User: The target is a DUF4404 family protein from Myxococcota.

Target sequence: MPTRRVRELAEELARELERDGALDAETRDALAELRGEVESALEEDAPASPPSARAHGFVERFERDHPELTALVQRLADALQAAGL

Starting nanobody, numbered sequentially: QVQLQESGGGLVQAGGSLRLSCAASGSNFRSFWMGWYRQAPGKEREQVAGINSRGSTNYADSVKGRFTISRDNDTVYLQMNSLKPEDTAVYYCAALVLSLGRPLHLGLYWGQGTQVTVSS

All structures and outcomes here are computed predictions about the interface, not measurements.

The first candidate puts asparagine in place of both Arg54 in the binder's CDR2 and Leu104 in CDR3. Arg54 contacts the target's Ala41 and Glu43 and forms a salt bridge with Glu44. Leu104 lies against the target's Phe58, Phe62, Glu63, Thr70 and Val73. What happens?

Expert: Predicted binding is greatly reduced, and no reliable pose emerges. Asparagine cannot keep the salt bridge and probably suits the largely hydrophobic patch poorly, but either mutation could be responsible.

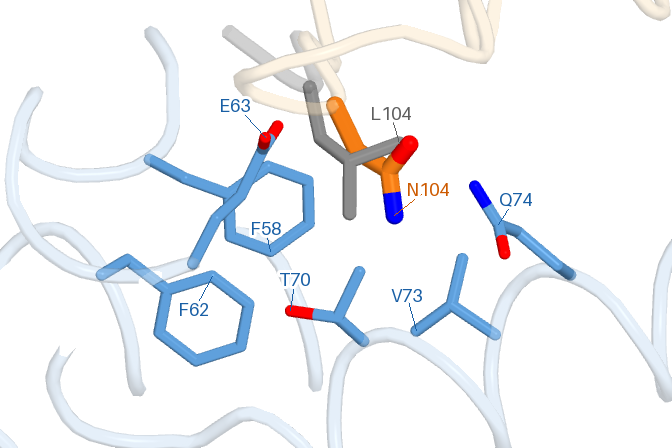
Asparagine (orange) in place of Leu104 (gray), overlaid on the earlier pose, with the target's Phe58, Phe62 and Val73 in blue. These views use one predicted model apiece and draw its polar contacts as dashes; the text follows the consensus of the predictions, so the two can differ.

User: What about isoleucine in place of Phe32? This CDR1 ring rests on the target's Leu34, Glu37 and Leu80.

Expert: The candidate is predicted to bind far worse, with its placement uncertain. Isoleucine is also hydrophobic, so the ring's size and flat shape probably matter.

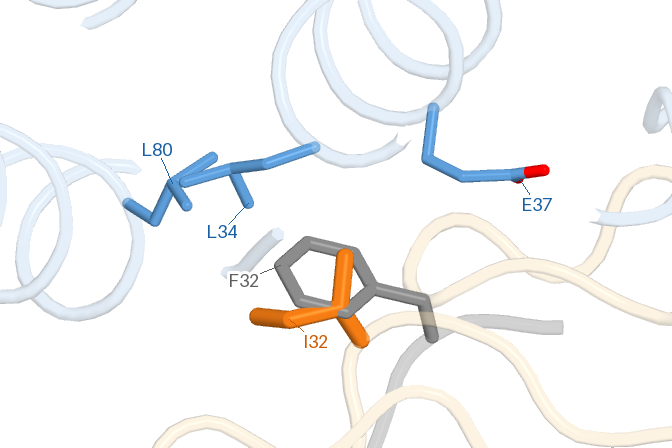
Isoleucine in place of Phe32, near the target's Leu34, Glu37 and Leu80.

User: Next come phenylalanine in place of Trp33 in CDR1 and leucine in place of Asn58 in CDR2. Both original residues touch the target's Ala48. Trp33 also hydrogen-bonds to its backbone and covers Pro50 and Pro51.

Expert: The predicted effect is strongly negative, leaving no dependable pose. Phenylalanine lacks tryptophan's hydrogen-bond donor, which may contribute, though the mutations are not separated.

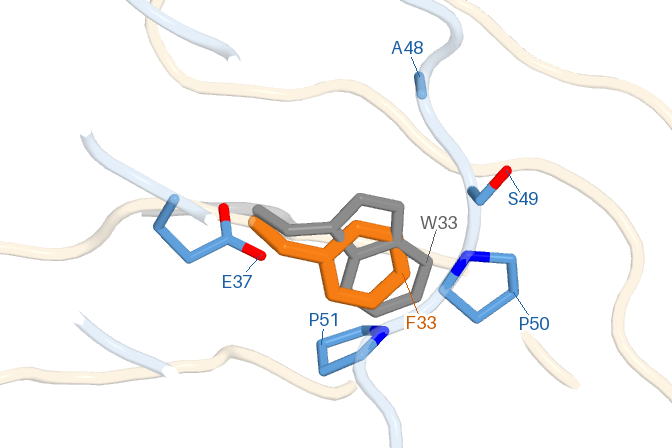
Phenylalanine in place of Trp33, overlaid on the earlier pose beside the target's Ala48, Pro50 and Pro51.

User: And histidine in place of Pro103, with asparagine in place of Leu104? In CDR3, the proline only grazes the target's Glu63, while the leucine covers the patch around Phe62.

Expert: Predicted binding falls sharply, and the arrangement is unresolved. Both candidates with Asn104 fare badly, consistent with a hydrophobic preference there, but each carries another mutation.

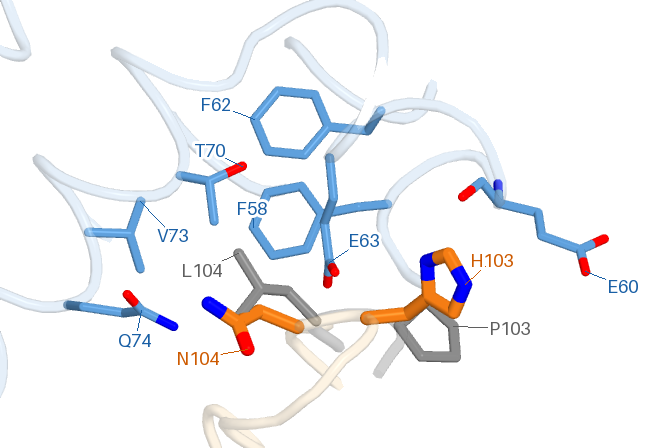
Histidine in place of Pro103 and asparagine in place of Leu104, overlaid on the earlier pose near the target's Phe58, Phe62 and Glu63.

User: How about histidine in place of Arg54 and alanine in place of Asn58? These CDR2 residues meet the target's Glu44 and Ala48, respectively.

Expert: This pair is predicted to bind much worse, without a trustworthy pose. Histidine is mostly uncharged and alanine offers little surface, so either contact might weaken.

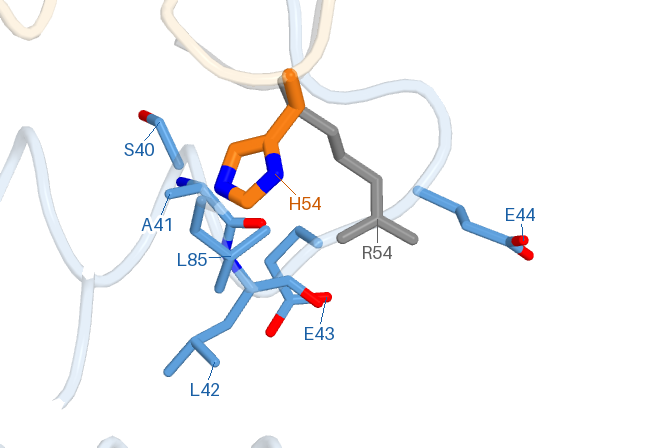
Histidine in place of Arg54, overlaid on the earlier pose near the target's Ala41, Glu43 and Glu44.

User: In CDR3, what about aspartate in place of Leu100 and arginine in place of Gly107? The leucine leans on the target's Gln74 and Ala77, and the glycine brushes Ala55 and His56.

Expert: The predicted effect is large and negative, and the binder's position is unclear. Aspartate may be costly to bury, or arginine may crowd the loop.

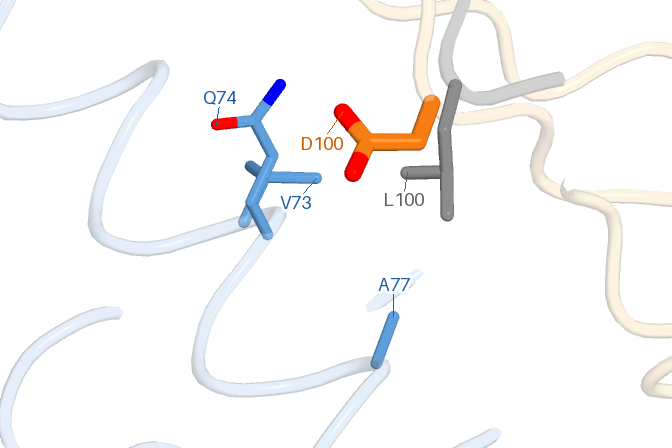
Aspartate in place of Leu100, overlaid on the earlier pose beside the target's Val73, Gln74 and Ala77.

User: Now consider leucine in place of Arg54 and tryptophan in place of Leu106. The arginine pairs with the target's Glu44, while Leu106, in CDR3, sits against the target's Ala30, Glu33 and Leu34.

Expert: Predicted binding is essentially unchanged, so the starting sequence remains the best design so far. Leu54 touches only the target's Ala41. Trp106 keeps the old contacts, adds the target's Glu37 and Phe58, and hydrogen-bonds to the Ala30 backbone, while the binder's Phe32 loses some packing. Gains may offset losses, and the salt bridge appears dispensable in this combination.

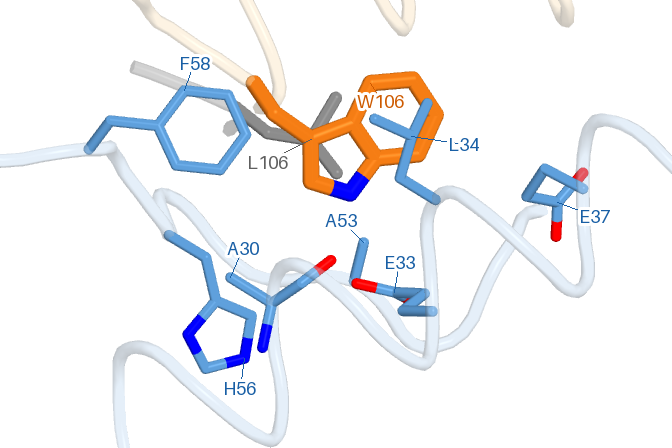
Tryptophan in place of Leu106, among the target's Ala30, Glu33, Leu34, Glu37 and Phe58.

User: What does asparagine do in place of both Ser56 and Leu106? Ser56, in CDR2, hydrogen-bonds to the target's Ala46 backbone, and Leu106 meets the helix carrying Leu34.

Expert: Predicted binding drops steeply, with no convincing pose. Since tryptophan is tolerated at 106, that site may need hydrophobic bulk, although disturbing the serine's bond could also explain this.

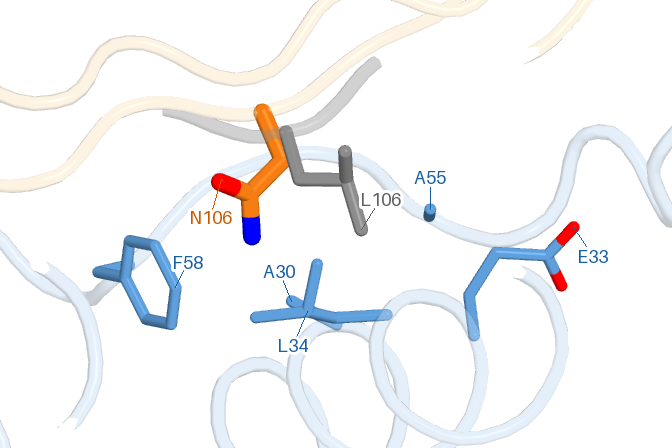
Asparagine in place of Leu106, overlaid on the earlier pose near the target's Ala30, Glu33 and Leu34.

User: And serine in place of Arg54, with isoleucine in place of Leu104? Again, the originals contact the target's Glu44 and its Phe62 patch, respectively.

Expert: The candidate is predicted to bind worse, and its pose is doubtful. Isoleucine branches nearer the backbone and may fit less well, but serine also gives up arginine's reach and charge.

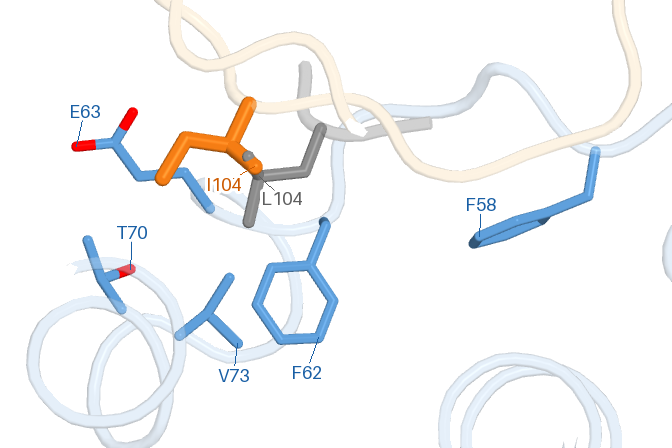
Isoleucine in place of Leu104, beside the target's Phe58, Phe62 and Val73.

User: Next are arginine in place of Asn52 in CDR2 and tyrosine in place of Leu96 in CDR3. Asn52 touches the target's Ala48, and Leu96 touches Glu33, Glu37 and Pro51.

Expert: Predicted binding is greatly improved, making this the best design so far. Arg52 forms a salt bridge with the target's Glu37 and lies along Ala46 and Ala48. Tyr96 keeps leucine's contacts and hydrogen-bonds to the target's Glu33. Both plausibly complement this acidic helix face, though their shares are unknown.

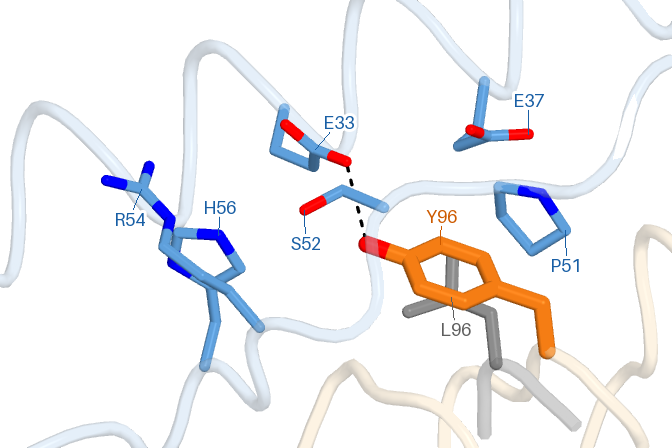
Tyrosine in place of Leu96, near the target's Glu33, Glu37 and Pro51.

User: Building on that, what about histidine in place of both Arg30 in CDR1 and Arg102 in CDR3? Arg30 contacts the target's Ala77, Gln81 and Leu85 backbone. Arg102 makes a salt bridge with the target's Glu63.

Expert: The predicted effect is positive, and both mutations join the best design so far. His30 rests on the target's Leu80, while His102 packs against Glu63 and hydrogen-bonds to it. The binder's Ser53 now bonds to the target's Leu85 backbone. Compact rings may fit more snugly, but neither is tested alone.

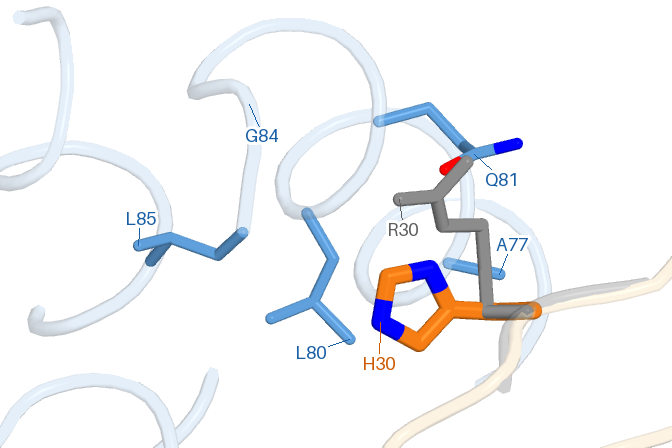
Histidine in place of Arg30, near the target's Leu80, Gln81 and Leu85.

User: How do valine in place of Leu98 and lysine in place of Gly107 fare? In CDR3, Leu98 touches the target's Leu34 and Val73, while Gly107 skims Ala55.

Expert: They are predicted to bind far worse, with no well-defined pose. Valine may fall short of the hydrophobic surface. Alternatively, position 107 may not accept a long, positive side chain, which would fit the arginine candidate too.

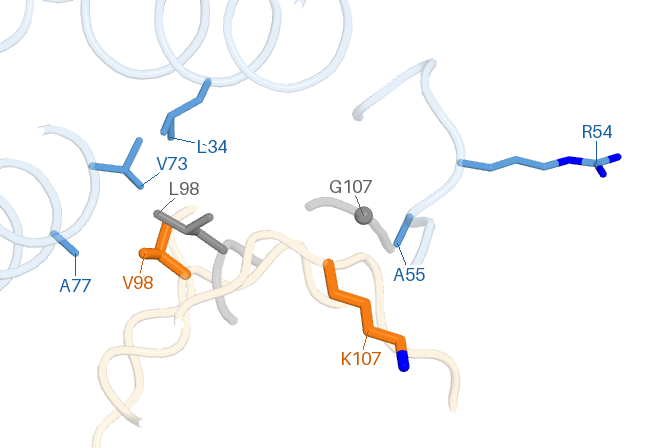
Valine in place of Leu98 and lysine in place of Gly107, with the target's Leu34, Ala55 and Val73.

User: What about tyrosine in place of Arg52 and leucine in place of Asn58? Arg52 now engages the target's Glu37, Pro47 backbone and Ala48, and Asn58 touches Ala48 and Ser49.

Expert: Predicted binding is much reduced. Tyr52 lies on the target's Ala46 and Pro47 and bonds to the Ser49 backbone, but the salt bridge disappears. Leu58 makes only glancing contact, and the binder's Ser56 loses its hydrogen bond. The missing charge is a plausible cause, though every candidate replacing Asn58 also fares badly.

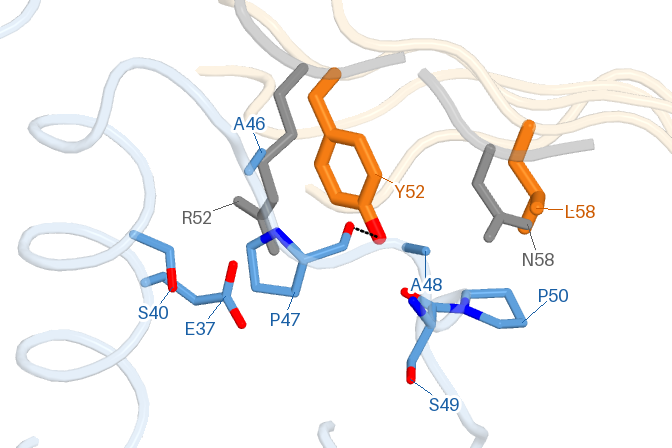
Tyrosine in place of Arg52 and leucine in place of Asn58, near the target's Glu37, Pro47, Ala48 and Ser49.

User: And threonine in place of Pro103, by itself? This CDR3 proline now just brushes the target's Phe58.

Expert: Predicted binding is improved, giving a new best design so far. Thr103 packs against the target's Phe58 and Glu60. Elsewhere, the binder's Tyr96 gains a bond to the target's Ala55 backbone and Phe32 reaches Ala41. Removing proline's constraint may let the loop settle closer.

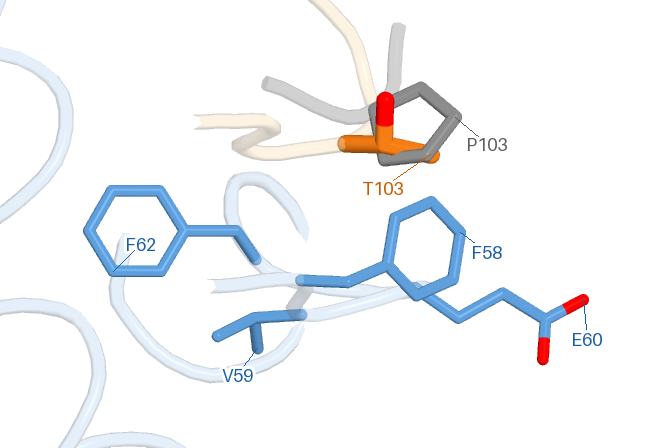
Threonine in place of Pro103, beside the target's Phe58 and Glu60.

User: In CDR1, what about arginine in place of His30 and isoleucine in place of Ser31? His30 sits on the target's Leu80, and Ser31 scarcely reaches Leu85.

Expert: Predicted binding stays about level, and neither mutation is kept. Arg30 spans the target's Ala77, Leu80 and Gln81, while Ile31 remains peripheral. Position 30 seems to accept either residue, hinting that His102 mattered more in the earlier pair.

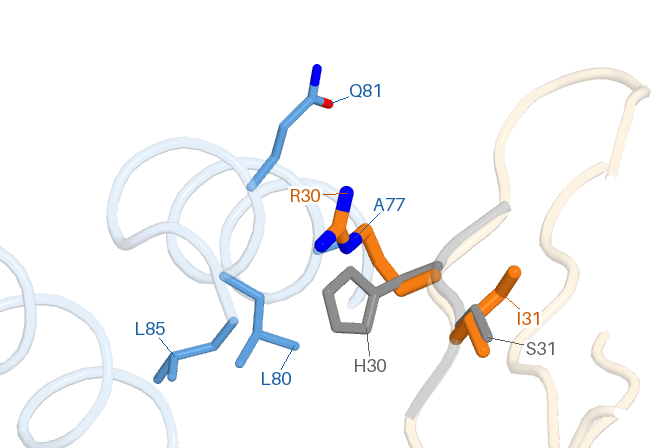
Arginine in place of His30 and isoleucine in place of Ser31, near the target's Leu80, Gln81 and Leu85.

User: Consider isoleucine in place of Phe32 with valine in place of Leu106. Phe32 now contacts the target's Leu34, Glu37, Val38, Ala41 and Leu80. Leu106 touches the target's Glu33 and Leu34, with a backbone bond to Gly57.

Expert: The predicted effect is strongly negative. Ile32 retains only the target's Glu37 and Leu80, and Val106 loses Glu33 but keeps the backbone bond. Both smaller side chains probably leave gaps, and the isoleucine mutation alone already gives a large predicted loss in the starting design.

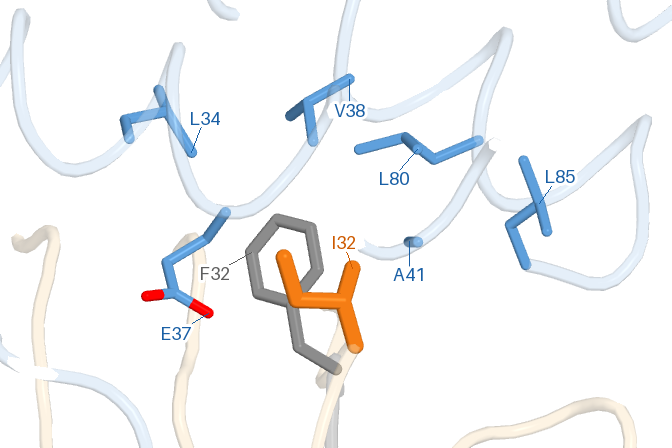
Isoleucine in place of Phe32, among the target's Leu34, Glu37, Val38, Ala41 and Leu80.

User: What about isoleucine in place of Gly50 in CDR2 and asparagine in place of Gly101 in CDR3? They lightly touch the target's Ala48 and Glu63, respectively.

Expert: This candidate is predicted to bind worse. Ile50 meets the target's Ala48, Ser49 and Pro50, while Asn101 adds little. However, the binder's Trp33 loses its hold on the target's Ala48, and framework Gln47 loses the target's Pro50. The added bulk may displace these neighbours.

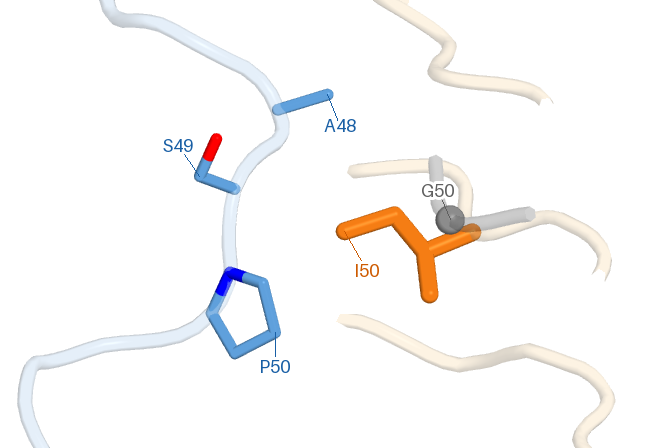
Isoleucine in place of Gly50, beside the target's Ala48, Ser49 and Pro50.

User: Which design is best overall?

Expert: The one carrying His30, Arg52, Tyr96, His102 and Thr103. It is predicted to bind far better than the start, with a confidently modelled interface.

Final sequence: QVQLQESGGGLVQAGGSLRLSCAASGSNFHSFWMGWYRQAPGKEREQVAGIRSRGSTNYADSVKGRFTISRDNDTVYLQMNSLKPEDTAVYYCAAYVLSLGHTLHLGLYWGQGTQVTVSS

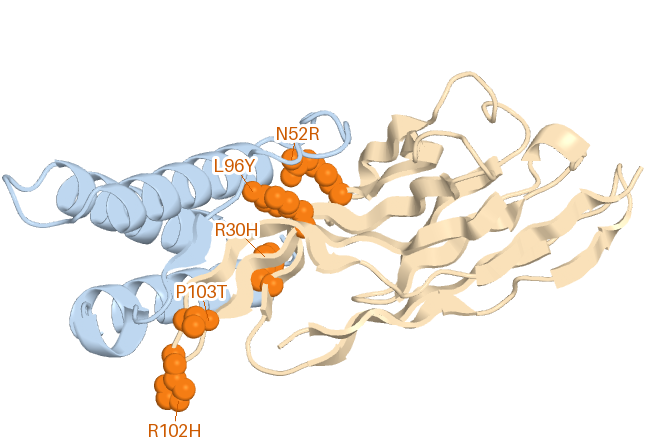
The final complex, with the target pale blue, the binder pale orange and side chains that differ from the start as orange spheres.

User: What does this target want from a binder?

Expert: The predictions favor aromatic residues at binder positions 32 and 33: phenylalanine against the target's Leu34, Val38 and Leu80, and tryptophan on its Ala48 to Pro51 loop. They favor Arg52 and Tyr96 together by the target's acidic helix face, with the arginine pairing with Glu37.

In CDR3, they favor leucines at 98, 100, 104 and 106 against the target's Leu34, Phe62 and Val73, though tryptophan is tolerated at 106. His102 suits the target's Glu63, and Thr103 suits Phe58 and Glu60, in a stretch that makes backbone hydrogen bonds to the target. Position 30 appears more permissive.

The predictions argue against shrinking Phe32, making the CDR3 leucines smaller or polar, replacing Asn58, or adding bulk at Gly50 and Gly107. Of these, only the Phe32 warning rests on an isolated mutation.